# Mutations in a nanobody against an LprI-like protein

The target is a lysozyme inhibitor LprI-like N-terminal domain-containing protein from Bacteroidota.

Target sequence: MNKIILSLLLTFSINCFSQTQAEINQKAYDIYDKADKNLNTVYQQILIKYKSDKLFVENLKKSQRIWITFRDAEMDMKYPNYPNYYYGSIQPTCRAIYLTELTESRIKNLTIWLNGIEEGDVCSGSVKTN

Starting nanobody, numbered sequentially: EVQLAESGGGLVEPGGSLRLSCAASGRVTNPSIMGWGRQAPGKQRELVATISIKGIEVYVDSVKGRFTISRDNAKNTVYLQMNSLKPEDTAVYYCNAWYRIGDGPAQESWGQGTQVTVSS

Predicted starting complex, target first:
């Protein structure tokens, strides 16, 4: 067995894999970054639209701070600090996907306050009509 | 283990299109992440696109806007629609999957490959 050929194959595979996986991992985080920016935009738009409702605004700010803590706890719950060999080089992509899912779910919920609701709903709470 | 069977390669003129398919079978038929890599002559294999089981698509810059990855979870199949093909896209294209067996660590599988040749 030629140890040089085996060593070169192992080194080549590791290096090639790491380089191409790193770009995919980065692009997955770019998707999360866009979702995070969208959430911030929705949140700021709600703050503007509801600025005269001080009680709602204070509760929204509190809710968002708690949600961020929840998001980070969810990440730790789904991806505990197991040894790195358990997750593989795909792990940053997996983390970015879950962050995106959590963030898009939050966007969907908060967008209700921007879209408003048809009048007549006794459960509408703070949501403005239309 | 997961078996990956690619099809759909061929010879095509520049600007043309091809659609690759990859069926997953074996112990895990719906790997959580599937994708495509390619290896051109004299070059290292590179990943070009991945798709999660919930449909999140990730592309490298060299193919973004020209290639579209999709999957049909009911058929355990991933697809790569390749449009506006260039001679630089000439490579053996490999299906890729990440999965776990039971509670074991993450594993990666590659198919045997399908040749794509873009030549005038």
């Amino acid at each position: 067995m030629n140890k040089i050929i085996l060593s070169l194959l192992l080194t080549f595979s590791i290096n090639c894999f790491s380089q191409t996986q790193a770009e995919i991992n980065q692009k997955a985080y770019d998707i999360y970054d866009k979702a995070d920016k969208n959430l911030n935009t929705v949140y700021q738009q709600i703050l503007i639209k509801y600025k005269s409702d001080k009680l709602f605004v204070e509760n929204l700010k509190k809710s968002q701070r708690i949600w961020i803590t929840f998001r980070d706890a969810e990440m730790d719950m789904k991806y505990p600090n197991y040894p790195n060999y358990y997750y593989g080089s795909i792990q940053p992509t997996c983390r970015a996907i879950y962050l995106t899912e959590l963030t898009e779910s939050r966007i969907k919920n908060l967008t209700i306050w921007l879209n408003g609701i048809e009048e007549g709903d006794v459960c509408s709470g703070s949501v403005k009509t239309n | 283990e997961v078996q990956l069977a690619e099809s759909g390669g061929g010879l095509v003129e520049p600007g043309g299109s091809l659609r690759l398919s990859c069926a997953a079978s074996g112990r895990v038929t719906n790997p959580s992440i599937m994708g495509w890599g390619r290896q051109a002559p004299g070059k290292q294999r590179e990943l070009v696109a991945t798709i999660s089981i919930k449909g999140i698509e990730v592309y490298v810059d060299s193919v973004k806007g020209r290639f579209t990855i999709s999957r049909d979870n009911a058929k355990n199949t991933v697809y790569l629609q390749m449009n506006s093909l260039k001679p630089e896209d000439t490579a053996v294209y490999y299906c890729n999957a990440w999965y776990r067996i039971g509670d074991g660590p993450a594993q990666e599988s590659w198919g045997q490959g399908t040749q794509v040749t873009v030549s005038s």

All structures and outcomes here are model predictions, not experimental measurements.

(1) In our computational screen, R100K is predicted to leave binding about unchanged. In the nanobody's CDR3, R100 hydrogen-bonds to target Y86 and rests against it. Lysine keeps the bond but loses the packing, while binder R45 picks up target F17. Either long, basic side chain seems adequate here. The starting design remains the parent, the best design so far.

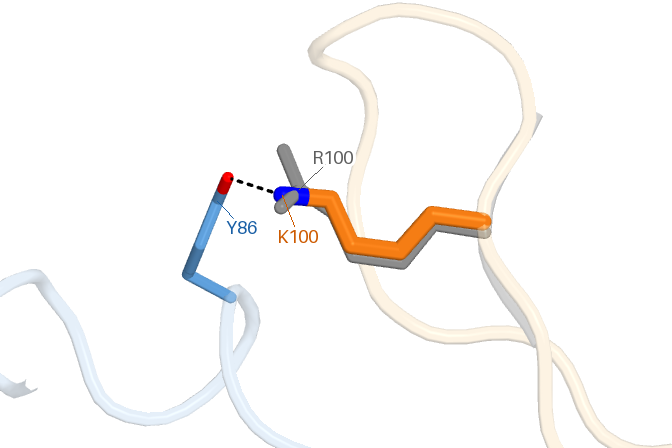
R100K beside target Y86, with the old side chain in gray, the new one in orange and target residues in blue. Throughout, dashed lines are the polar contacts of just the one model drawn; only those that persist from model to model count as bonds in the text.

(2) Under I33E and K54D together, predicted affinity moves downward. In CDR1, glutamate still touches target I90, but puts a charge against a hydrocarbon side chain. In CDR2, aspartate turns the salt bridge between K54 and target E101 into a pairing of like charges. Binder D61 also loses its backbone hydrogen bond to target E23. Either mutation could be responsible, and neither is kept.

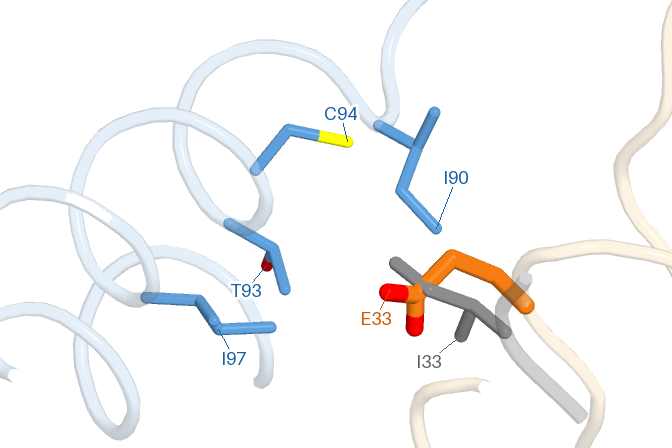
I33E with target I90, T93, C94 and I97.

(3) Predicted consequence of W98L: greatly weakened binding. The CDR3 tryptophan lies against target G88 and I90. Glycine has no side chain, so it leaves backbone exposed for a flat ring to cover, which leucine probably cannot do. The mutant has no reliable modelled position on the target, and W98 stays.

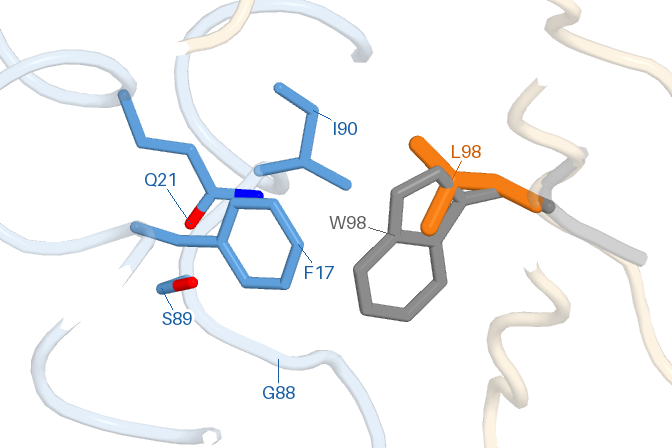
W98L with target F17, Q21, G88, S89 and I90.

(4) The V58Q change seems to hurt predicted binding badly. V58, in CDR2, sits against I24, K27 and A28 on a target helix. With glutamine, the model cannot place the nanobody with confidence. A likely reason is that the amide gives up water without finding partners on this largely nonpolar patch. The parent is unchanged.

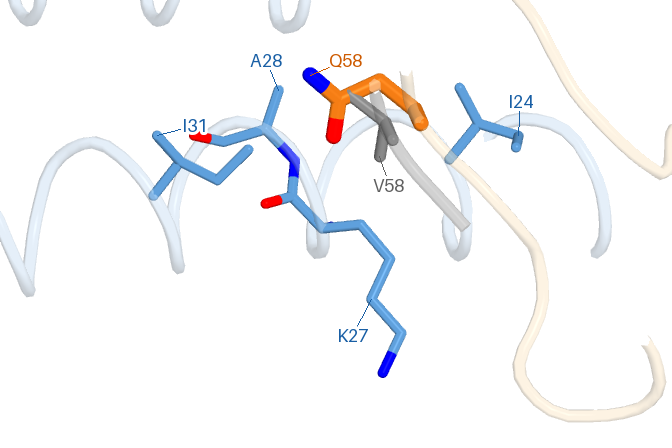
V58Q with target I24, K27, A28 and I31.

(5) In our computational screen, E108M is predicted to make little difference to binding. The CDR3 glutamate has no consistent target contact, whereas methionine reaches target F17. Binder L47 and W110 also meet F17, and binder I56 meets target T100. These additions look favorable, so the contacts do not explain the flat result. The mutation is not kept.

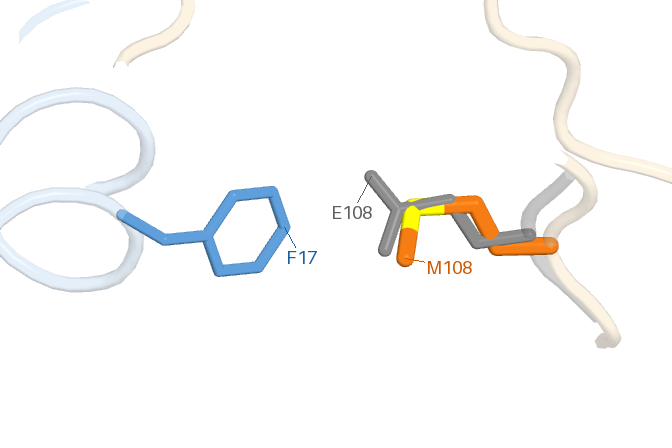
E108M beside target F17.

(6) Under I33F and I56V together, predicted affinity moves upward. I33 touches only target I90, but phenylalanine spans I90, T93, C94 and I97, a mostly nonpolar helical surface suited to a broad ring. In CDR2, the smaller valine keeps the contact with target I97. The wider reach of F33 is a plausible cause, though neither mutation is tested alone. This double mutant becomes the parent.

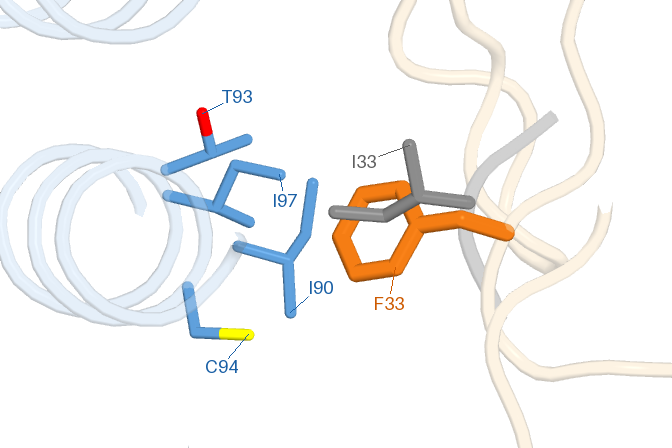
I33F with target I90, T93, C94 and I97.

(7) Predicted consequence of V58K: sharply weakened binding. Lysine brings a positive charge to the spot where valine meets target I24, K27 and A28, and no dependable binding arrangement emerges. Repulsion from K27 may contribute, but neutral glutamine fares badly too, so burying a polar group is the simpler inference. V58 stays.

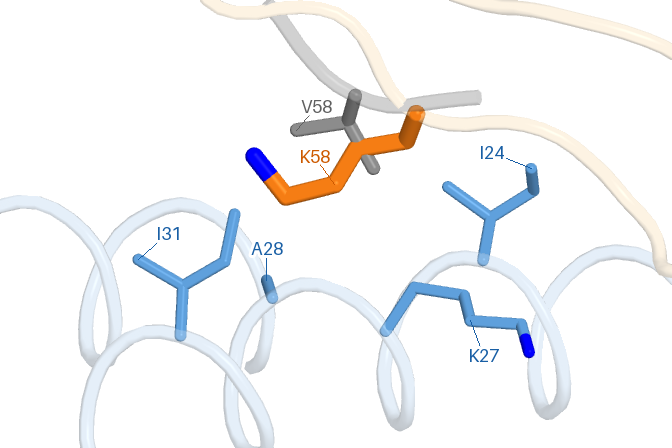
V58K with target I24, K27, A28 and I31.

(8) The W98V change seems to do great harm to predicted binding. Valine still touches target I90 but no longer covers G88. Further along CDR3, P105 loses its packing against target Y86, and A106 loses its packing against Y87. Taken with W98L, this suggests that hydrophobicity is not enough, and that the large ring also helps seat the loop. The mutant is dropped.

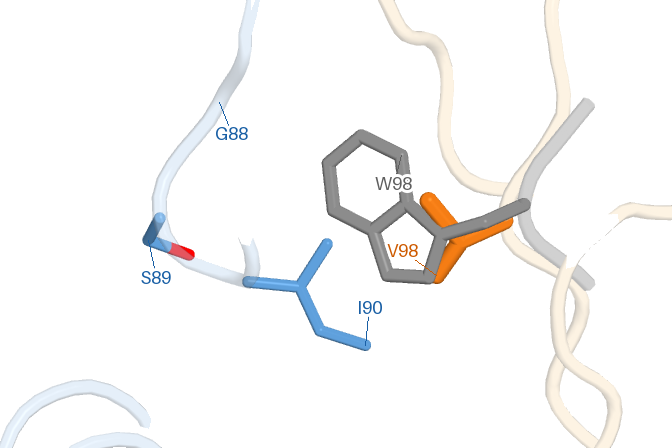
W98V with target G88, S89 and I90.

(9) In our computational screen, E108F is predicted to leave binding roughly as it is. Phenylalanine meets target F17, an aromatic pairing that glutamate cannot offer. Binder L47 gains contact with F17 and a backbone hydrogen bond to target T20, and binder K64 is no longer near the like charge of target K34. As with methionine, the new contacts bring no clear benefit. The parent keeps E108.

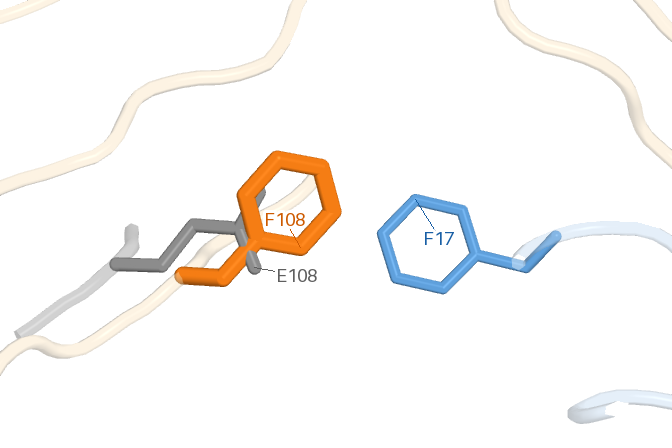
E108F beside target F17.

(10) Under V58E and R100M together, predicted affinity moves steeply downward. Glutamate puts a charge on the patch formed by target I24, K27 and A28, while methionine lacks the groups that let arginine donate a hydrogen bond to target Y86. The modelled complex is too uncertain to assign contacts. The loss fits the other polar replacements of V58, but R100M may share the blame. Both are discarded.

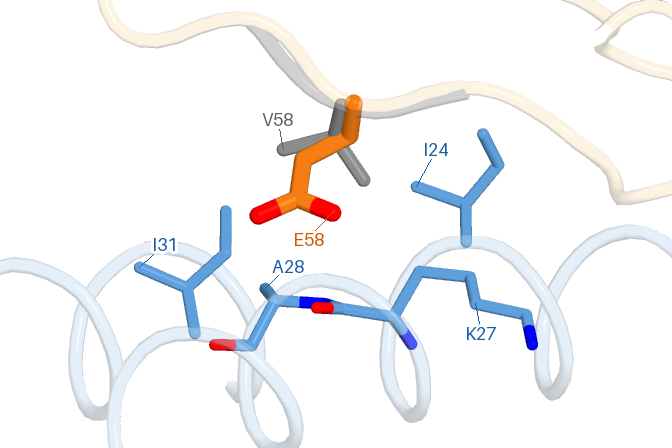
V58E, laid onto the parent's pose, with target I24, K27, A28 and I31.

(11) Predicted consequence of Y59F: essentially preserved binding. This CDR2 residue only grazes target I24 and K27, with or without its hydroxyl, which suggests that the group does little for the interface. Binder K64 again moves away from target K34 without evident benefit. Y59 stays.

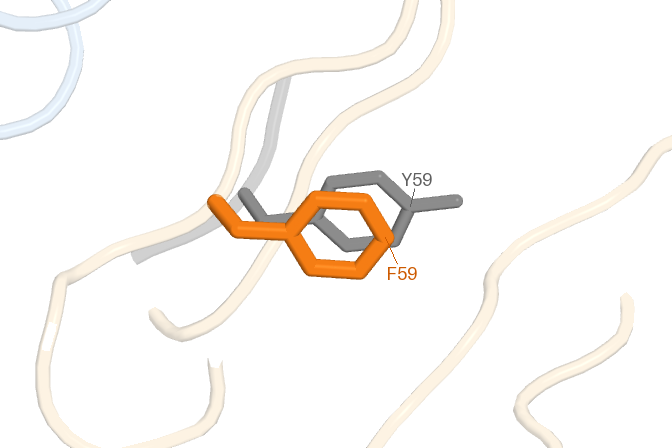
Y59F, with no target residue close enough to be drawn.

(12) The T50F change seems to hurt predicted binding. In the parent, this CDR2 threonine makes only glancing contact with target I24. Phenylalanine presses against both I24 and I90, and binder K64 leaves target K34, but binder V58 loses target A28. The ring may be too bulky, nudging an important neighbor off its patch. T50 is retained.

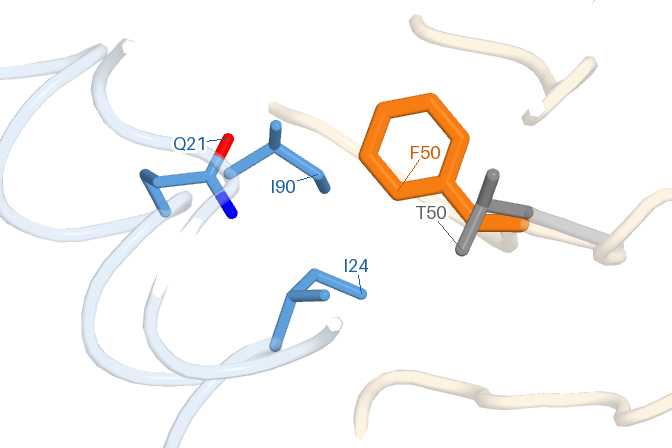
T50F with target Q21, I24 and I90.

(13) In our computational screen, F33R is predicted to weaken binding. Arginine keeps target I90 and T93 but gives up C94 and I97. Among shifts elsewhere, binder L47 gains a backbone hydrogen bond to target T20, and binder E46 approaches the like charge of target E23. A flexible, charged side chain probably covers this nonpolar surface less well than a ring does. F33 stays.

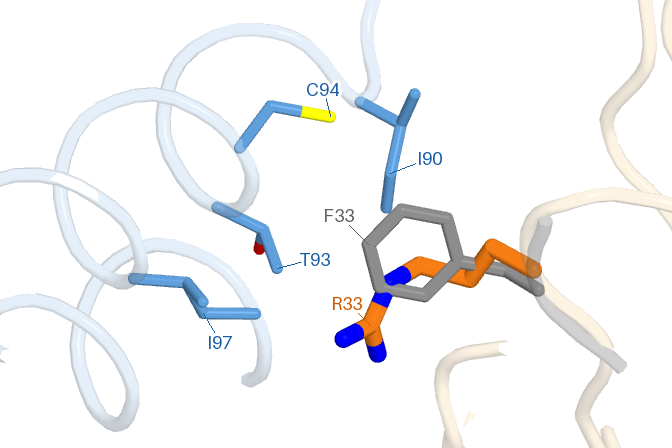
F33R with target I90, T93, C94 and I97.

(14) Under V58L, predicted affinity moves upward. Leucine contacts the same target residues as valine: I24, K27 and A28. It stays nonpolar, unlike glutamine, lysine and glutamate, and its extra carbon may fill the space more snugly. Binder L47 gains a backbone hydrogen bond to target T20 and binder K64 leaves target K34, although both shifts also occur in mutants that do not improve. This mutant becomes the parent.

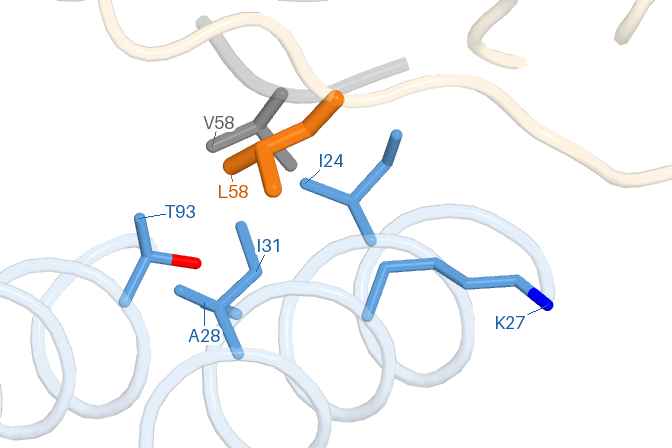
V58L with target I24, K27, A28, I31 and T93.

(15) Predicted consequence of E108F on this parent: strengthened binding. Phenylalanine again supplies a contact with target F17 that glutamate lacks. Binder T50 settles against target I24, while binder R45 loses F17 and binder K64 nears the like charge of target K27. The same mutation is neutral in mutant 9, whose parent differs only in having V58. Its benefit may therefore depend on L58, though the contacts do not show how. The mutation is kept.

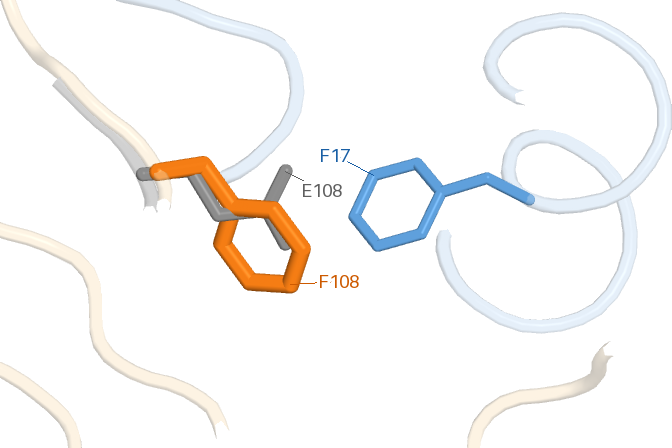
E108F beside target F17.

The best design is mutant 15, which carries I33F, I56V, V58L and E108F. It is predicted to bind far better than the starting nanobody, and its interface is modelled with confidence.

Final sequence: EVQLAESGGGLVEPGGSLRLSCAASGRVTNPSFMGWGRQAPGKQRELVATISIKGVELYVDSVKGRFTISRDNAKNTVYLQMNSLKPEDTAVYYCNAWYRIGDGPAQFSWGQGTQVTVSS

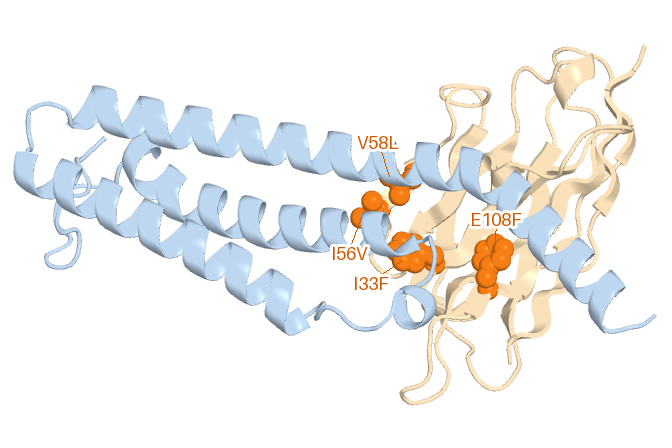
The final complex, with the target in pale blue, the nanobody in pale orange and the side chains that differ from the start as orange spheres.

Against this target, the predictions favor nonpolar side chains of well-matched size. Binder position 58 needs an aliphatic residue against target I24, K27 and A28, with leucine ahead of valine. Position 98 favors tryptophan over target G88 and I90. Position 33 suits phenylalanine across target I90, T93, C94 and I97, with V56 alongside. Phenylalanine at 108, against target F17, helps in the design that carries L58.

The favored design also uses framework L47 and V60 around target T20 and I24, and keeps several polar links, mostly untested on their own. Binder K54 pairs with target E101 and binder D61 with target K27, while the A106 backbone bonds to target Y86. Either arginine or lysine at binder position 100 supplies another hydrogen bond to Y86.

The predictions argue against polar or charged residues at 58, smaller aliphatic residues at 98, arginine at 33, a bulky ring at 50, and the combination of acidic residues at 33 and 54. Extra contacts alone do not guarantee better predicted binding, and a mutation that is neutral on one parent can be worth retesting on another.